# Fitting a nanobody to a charged helical surface

How does a binder grip a surface where acidic and basic side chains crowd around a few hydrophobic ones? Charged groups favor water unless offered a good partner, while nonpolar groups favor burial. This is the problem posed by a helix and its surroundings on an alphaproteobacterial protein of the Dopa 4,5-dioxygenase family.

Target: MACFSDYHAHVYFDPSETEEAGALCMRMRDELGVAMGRVHARPVGPHPRGSCQMTIPADRIGAAIAWMMENRGHFTIFCHGNSGNDLDDHTRHVMWLGDSEALNLAQFGSNQSKM

Starting nanobody: QVQLVESGGGLVQAGGSLRLSCAASGITLSKYVNAWYRQDPGKQRALVARIAILGFAGYDDSVKGRFTISRDNAKNTVHLQMNSLKPEDTAVYYCNARNTSYDEDYWGQGTQVTVSS

All structures and outcomes here come from a prediction model, and real binding may differ. Numbering is sequential along each chain, not by an antibody scheme. Every replacement is in the binder.

Initially, the binder's CDR2 loop makes backbone hydrogen bonds from I53, L54 and A57 to target D30, E31 and R60, respectively. Binder F56 rests against target L32, R60 and A63, while V33 in CDR1 and T100 in CDR3 flank target D30.

## Trial 1: A52->M, L54->R, F56->E, T100->Y

Is this set a predicted upgrade in binding over the running best, the starting design?

Result: No, a large downgrade. The model cannot place the variant confidently. Binder L54 and F56 lay against target E31 and L32, so making both charged may sacrifice nonpolar packing.

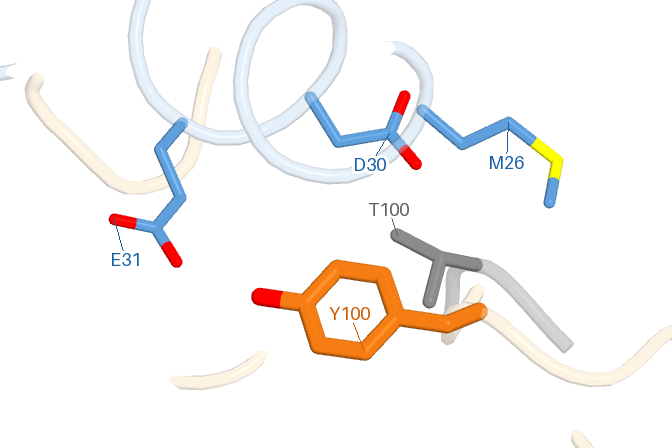
T100->Y overlaid on the earlier pose near target M26, D30 and E31, with the old side chain gray, the new orange and the target blue. Dashes in these pictures mark polar contacts in a single prediction; the discussion ignores those that don't recur across predictions.

## Trial 2: A57->L, G58->N

Is this variant a gain, loss or neutral for predicted binding?

Result: Gain, and it becomes the running best. Binder L57 keeps the backbone bond to target R60, and N58 brushes target G33 and R60 where glycine made no steady contact. Binder A52 and I53 now pack against target L32 and D30, respectively, and T100 hydrogen-bonds to target R29. The whole interface may be settling more closely.

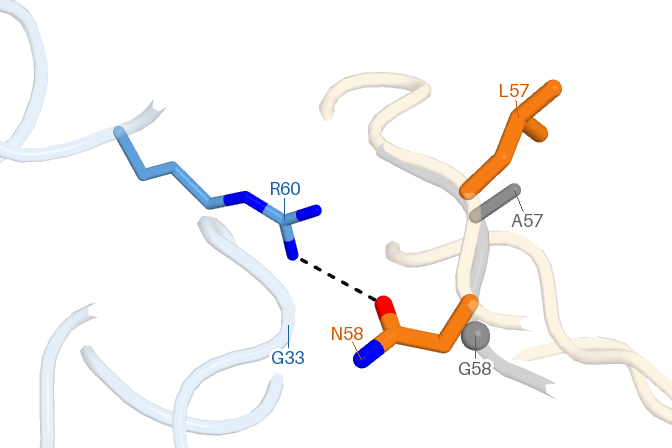
A57->L and G58->N beside target G33 and R60.

## Trial 3: I53->T, F56->T, N99->Y, T100->E

Is this variant predicted to bind less well than the running best?

Result: Yes, far less well, with no reliable placement. The threonines offer less hydrophobic surface to target D30, E31 and L32, and binder E100 brings negative charge near target D30. Either could hurt.

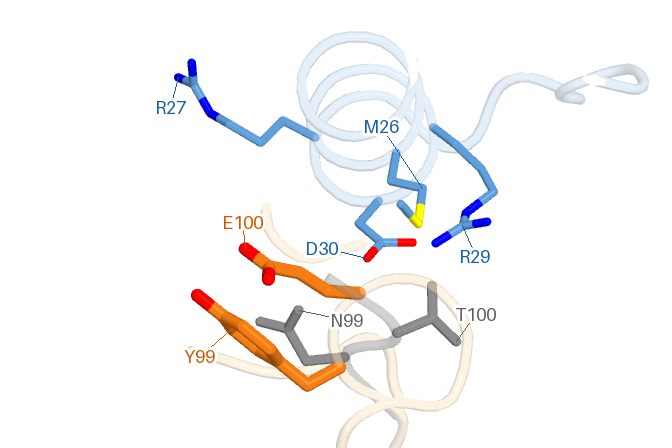
T100->E and N99->Y overlaid on the earlier pose near target M26, R27, R29 and D30.

## Trial 4: F56->L, N99->T

Are these replacements likely to reinforce the modelled interaction?

Result: No, they badly undermine it, leaving the pose uncertain. Binder N99 only grazed target D30, so suspicion falls on position 56, where leucine lacks the flat ring that lay against target L32 and R60.

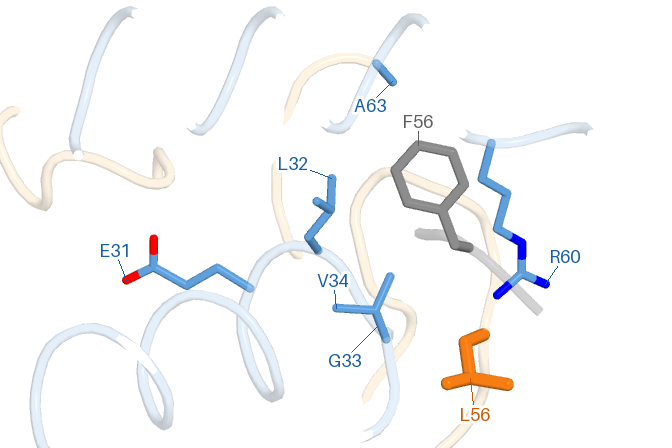
F56->L among target E31, L32, G33, R60 and A63.

## Trial 5: L54->H, N99->D

Is this pair an upgrade for predicted binding?

Result: No, a steep downgrade without a trustworthy pose. Polar histidine may fit against target E31 less well than leucine, while binder D99 adds an acid near target D30. Their effects cannot be separated here.

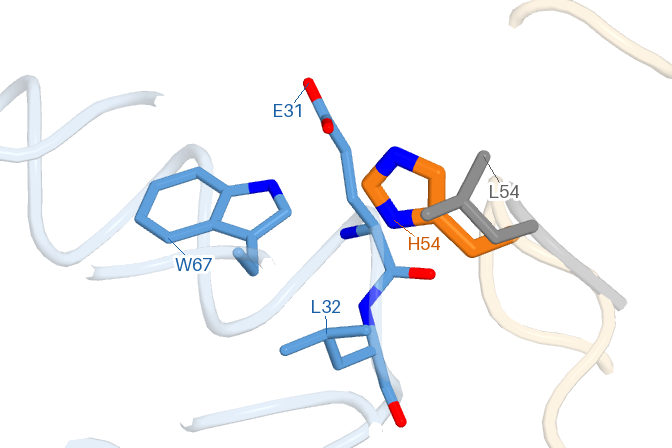
L54->H overlaid on the earlier pose near target E31, L32 and W67.

## Trial 6: N58->Y, N99->S

Does predicted binding register a gain, a loss or no change?

Result: A large loss, with the docking unresolved. Both binder asparagines touched the target only lightly, so their contacts explain little. Tyrosine may be too bulky beside target G33 and R60.

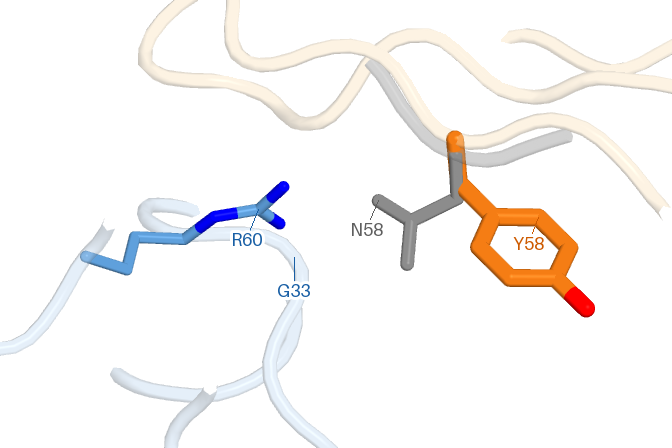
N58->Y overlaid on the earlier pose near target G33 and R60.

## Trial 7: A52->P, F56->I

Is this variant expected to bind less well than the running best?

Result: Yes, much less well, and no convincing complex emerges. Both original residues packed against target L32. Proline may distort CDR2, and branched isoleucine cannot reproduce an aromatic face.

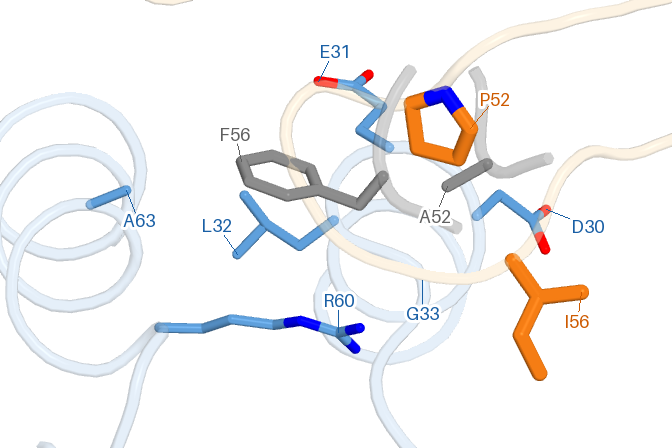
A52->P and F56->I near target D30, E31, L32, G33, R60 and A63.

## Trial 8: L54->Y, N99->K

Is the predicted interaction reinforced by this pair?

Result: No, it is severely undermined, and the placement is doubtful. Binder K99 could in principle attract target D30, but no benefit shows. Tyrosine may crowd position 54's backbone bond to target E31.

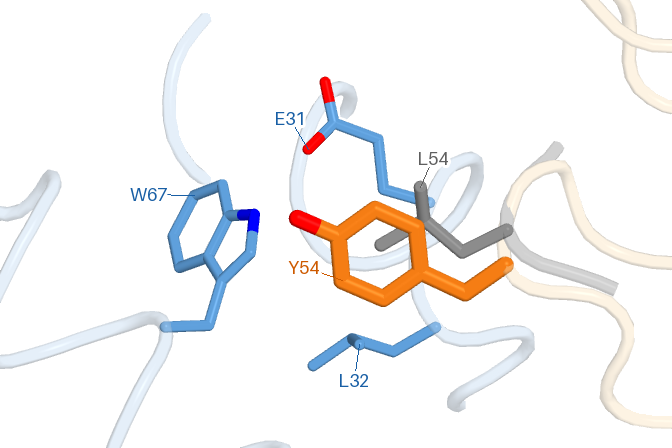
L54->Y near target E31, L32 and W67.

## Trial 9: A52->W, I53->R

Do these replacements upgrade predicted binding?

Result: No, they downgrade it sharply. Binder W52 extends alanine's contact with target L32 to R29, D30 and G33. Binder R53 keeps isoleucine's backbone bond and packing, adding a salt bridge to target E31. These contacts do not explain the decline, and more contact need not mean a better fit.

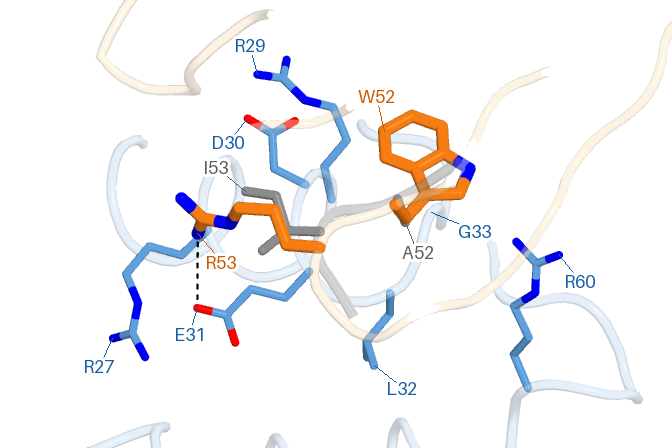
A52->W and I53->R among target R27, R29, D30, E31, L32, G33 and R60.

## Trial 10: I53->F, N58->D, T100->N, S101->N

Which label fits this variant's predicted binding: gain, loss or neutral?

Result: Loss, by a wide margin and without a dependable pose. Binder positions 58 and 101 were marginal contacts. Phenylalanine may fit poorly against target D30 and E31, or N100 may miss threonine's bond to target R29.

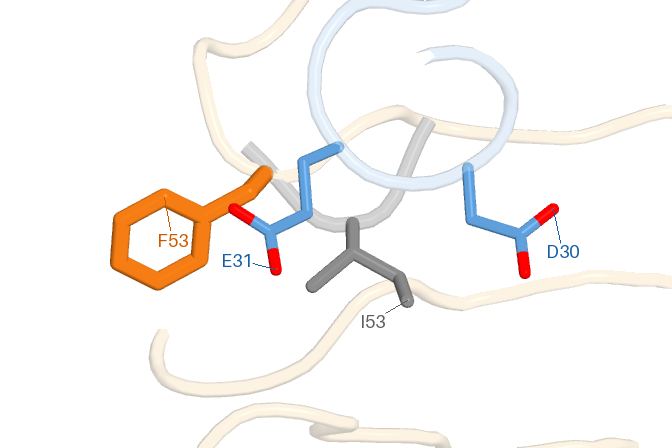
I53->F beside target D30 and E31.

## Trial 11: I53->Y, N58->S

Does the model expect weaker binding than for the running best?

Result: Yes, far weaker, and it cannot settle on a pose. Binder N58 made little contact, so the likelier cause is a ring at position 53, where the backbone must closely approach target D30.

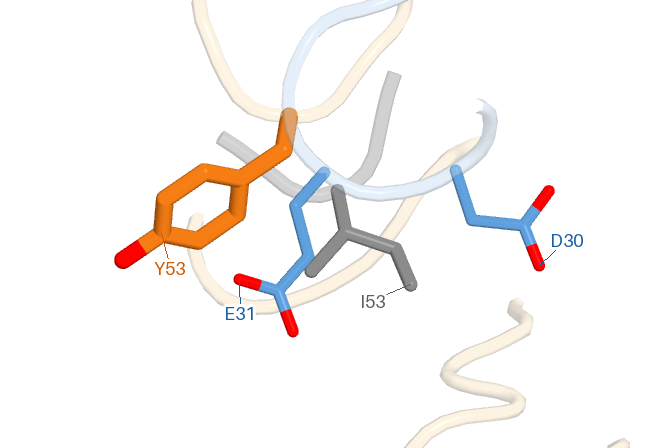
I53->Y beside target D30 and E31.

## Trial 12: T100->S, D105->E

Is this pair likely to reinforce the modelled interaction?

Result: Yes, and it becomes the running best. Binder S100 keeps the hydrogen bond to target R29 and adds bonds to target D30, one involving backbone. Losing a methyl group may let the hydroxyl sit better. Position 105 makes no steady contact before or after, though an indirect effect is possible. Binder R98 now lies near like-charged target R29.

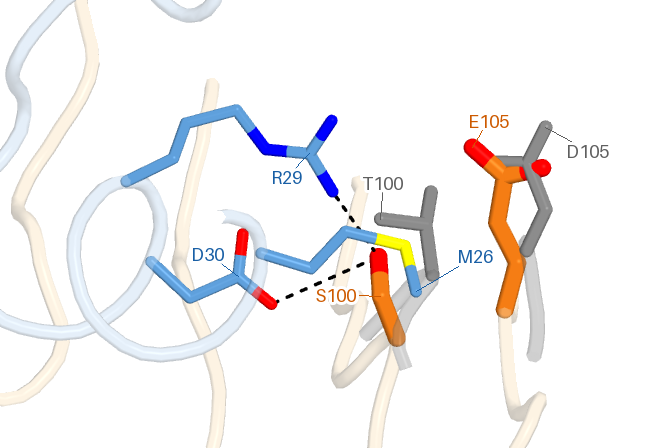
T100->S and D105->E, with target M26, R29 and D30.

## Trial 13: I53->M, L54->M, F56->Y, S100->E

Is this set an upgrade for expected binding?

Result: No, a major downgrade with no credible placement. Three CDR2 residues that pack along target D30 to L32 change shape together. Binder E100 also swaps the hydroxyl bonded to target D30 for a potentially repulsive charge.

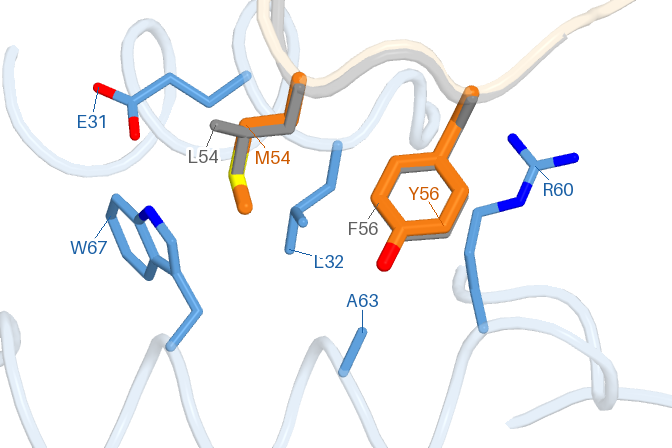
F56->Y and L54->M near target E31, L32, R60, A63 and W67.

## Trial 14: V33->N, I53->V

Is the predicted effect on binding a gain, a loss or neutral?

Result: A heavy loss, leaving the orientation unclear. Both original residues packed against target D30. Making one polar and shortening the other may strip away that nonpolar cover.

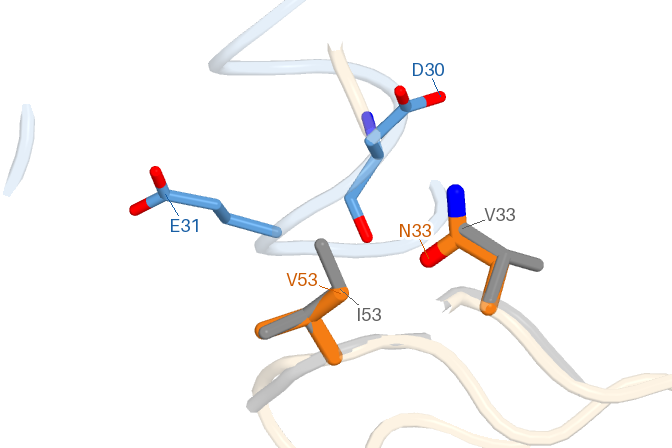
I53->V and V33->N overlaid on the earlier pose near target D30 and E31.

## Trial 15: L57->K, N58->D, N99->D, S101->L

Is this variant predicted to bind less well than the running best?

Result: No, it binds better in the model and becomes the running best. Binder D58 turns what had become a hydrogen bond with target R60 into a salt bridge, and K57 keeps its backbone bond. Binder L101 packs against target A23, where serine only skimmed R27 and D30. These additions may outweigh binder D99 sitting near like-charged target D30, and S100 losing its bonds to that residue. Both new aspartates appeared in earlier losing variants, so context matters.

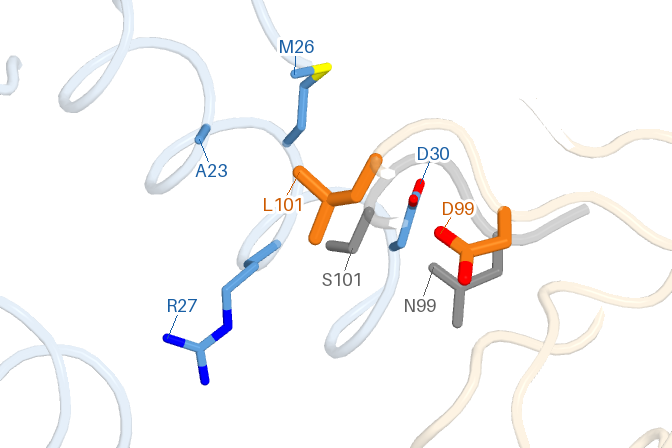
S101->L and N99->D near target A23, M26, R27 and D30.

## Trial 16: F56->Y, S100->T

Do these replacements reinforce the predicted interaction?

Result: No, they greatly undermine it, and the pose becomes unreliable. Threonine worked at binder position 100 earlier, which points tentatively to tyrosine's hydroxyl being unwelcome near target L32 and A63.

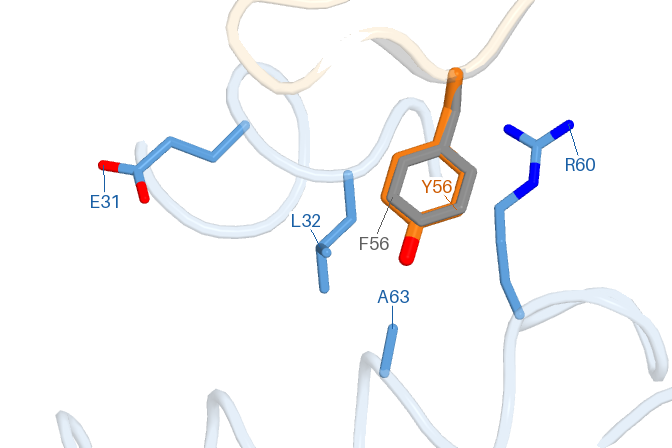
F56->Y overlaid on the earlier pose near target E31, L32, R60 and A63.

## Trial 17: I53->V, L54->F, K57->L, L101->F

Would this set upgrade modelled binding?

Result: No, it is a severe downgrade without a firm pose. Leucine served at binder position 57 before. Altered packing against target D30 and E31, or a bulky ring at target A23, seems more likely responsible.

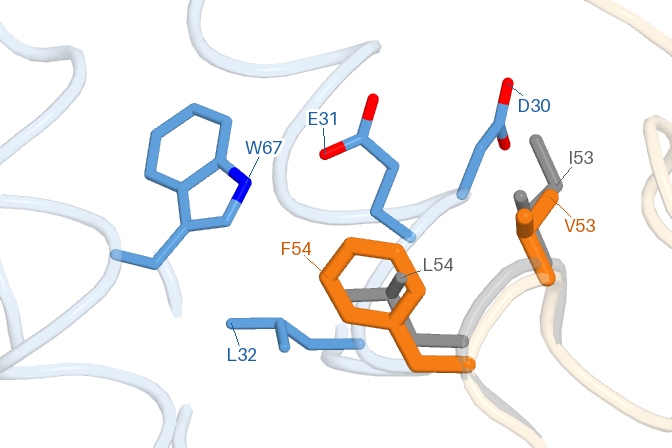
L54->F and I53->V near target D30, E31, L32 and W67.

## Trial 18: V33->H, K57->E, D58->N, S100->Y

For predicted binding, is this a gain, a loss or neutral?

Result: A large loss, with no secure placement. Binder N58 lacks the charge for a salt bridge to target R60, and rings at positions 33 and 100 may crowd target R29 and D30.

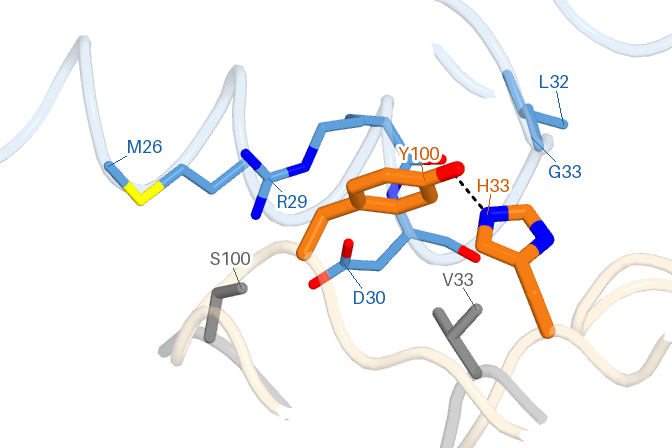
V33->H and S100->Y near target M26, R29, D30, L32 and G33.

## What this target wants

The best design, from trial 15, carries A57->K, G58->D, N99->D, T100->S, S101->L and D105->E. Its predicted binding is far better than the start's, with moderate confidence in the interface.

Final nanobody: QVQLVESGGGLVQAGGSLRLSCAASGITLSKYVNAWYRQDPGKQRALVARIAILGFKDYDDSVKGRFTISRDNAKNTVHLQMNSLKPEDTAVYYCNARDSLYDEEYWGQGTQVTVSS

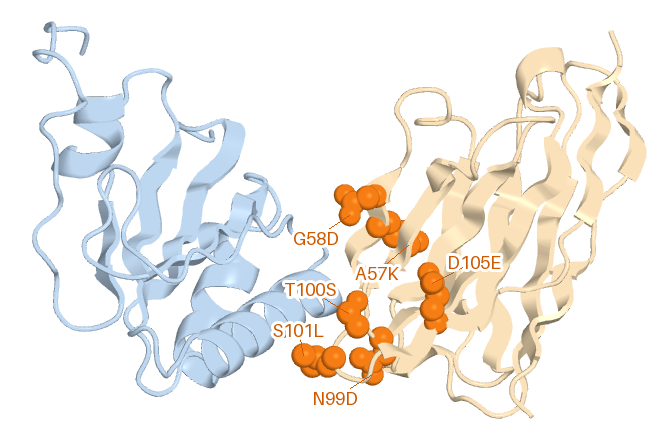
The final complex, with the target pale blue, the binder pale orange and side chains that differ from the start as orange spheres.

The predictions favor a CDR2 that bonds through its backbone to target D30, E31 and R60, backed by closely fitted nonpolar side chains: binder A52, I53, L54 and F56, plus V33 in CDR1. Every variant altering one of these fares far worse, although none isolates a single replacement.

Around that core, the predictions favor an acid at binder position 58 facing target R60, a small hydroxyl at 100 for target R29, and leucine at 101 against target A23. Position 57 bonds through its backbone and accepts alanine, leucine or lysine. They argue against bulk or negative charge at 100, and against adding rings or charges to the core, even where a salt bridge looks available.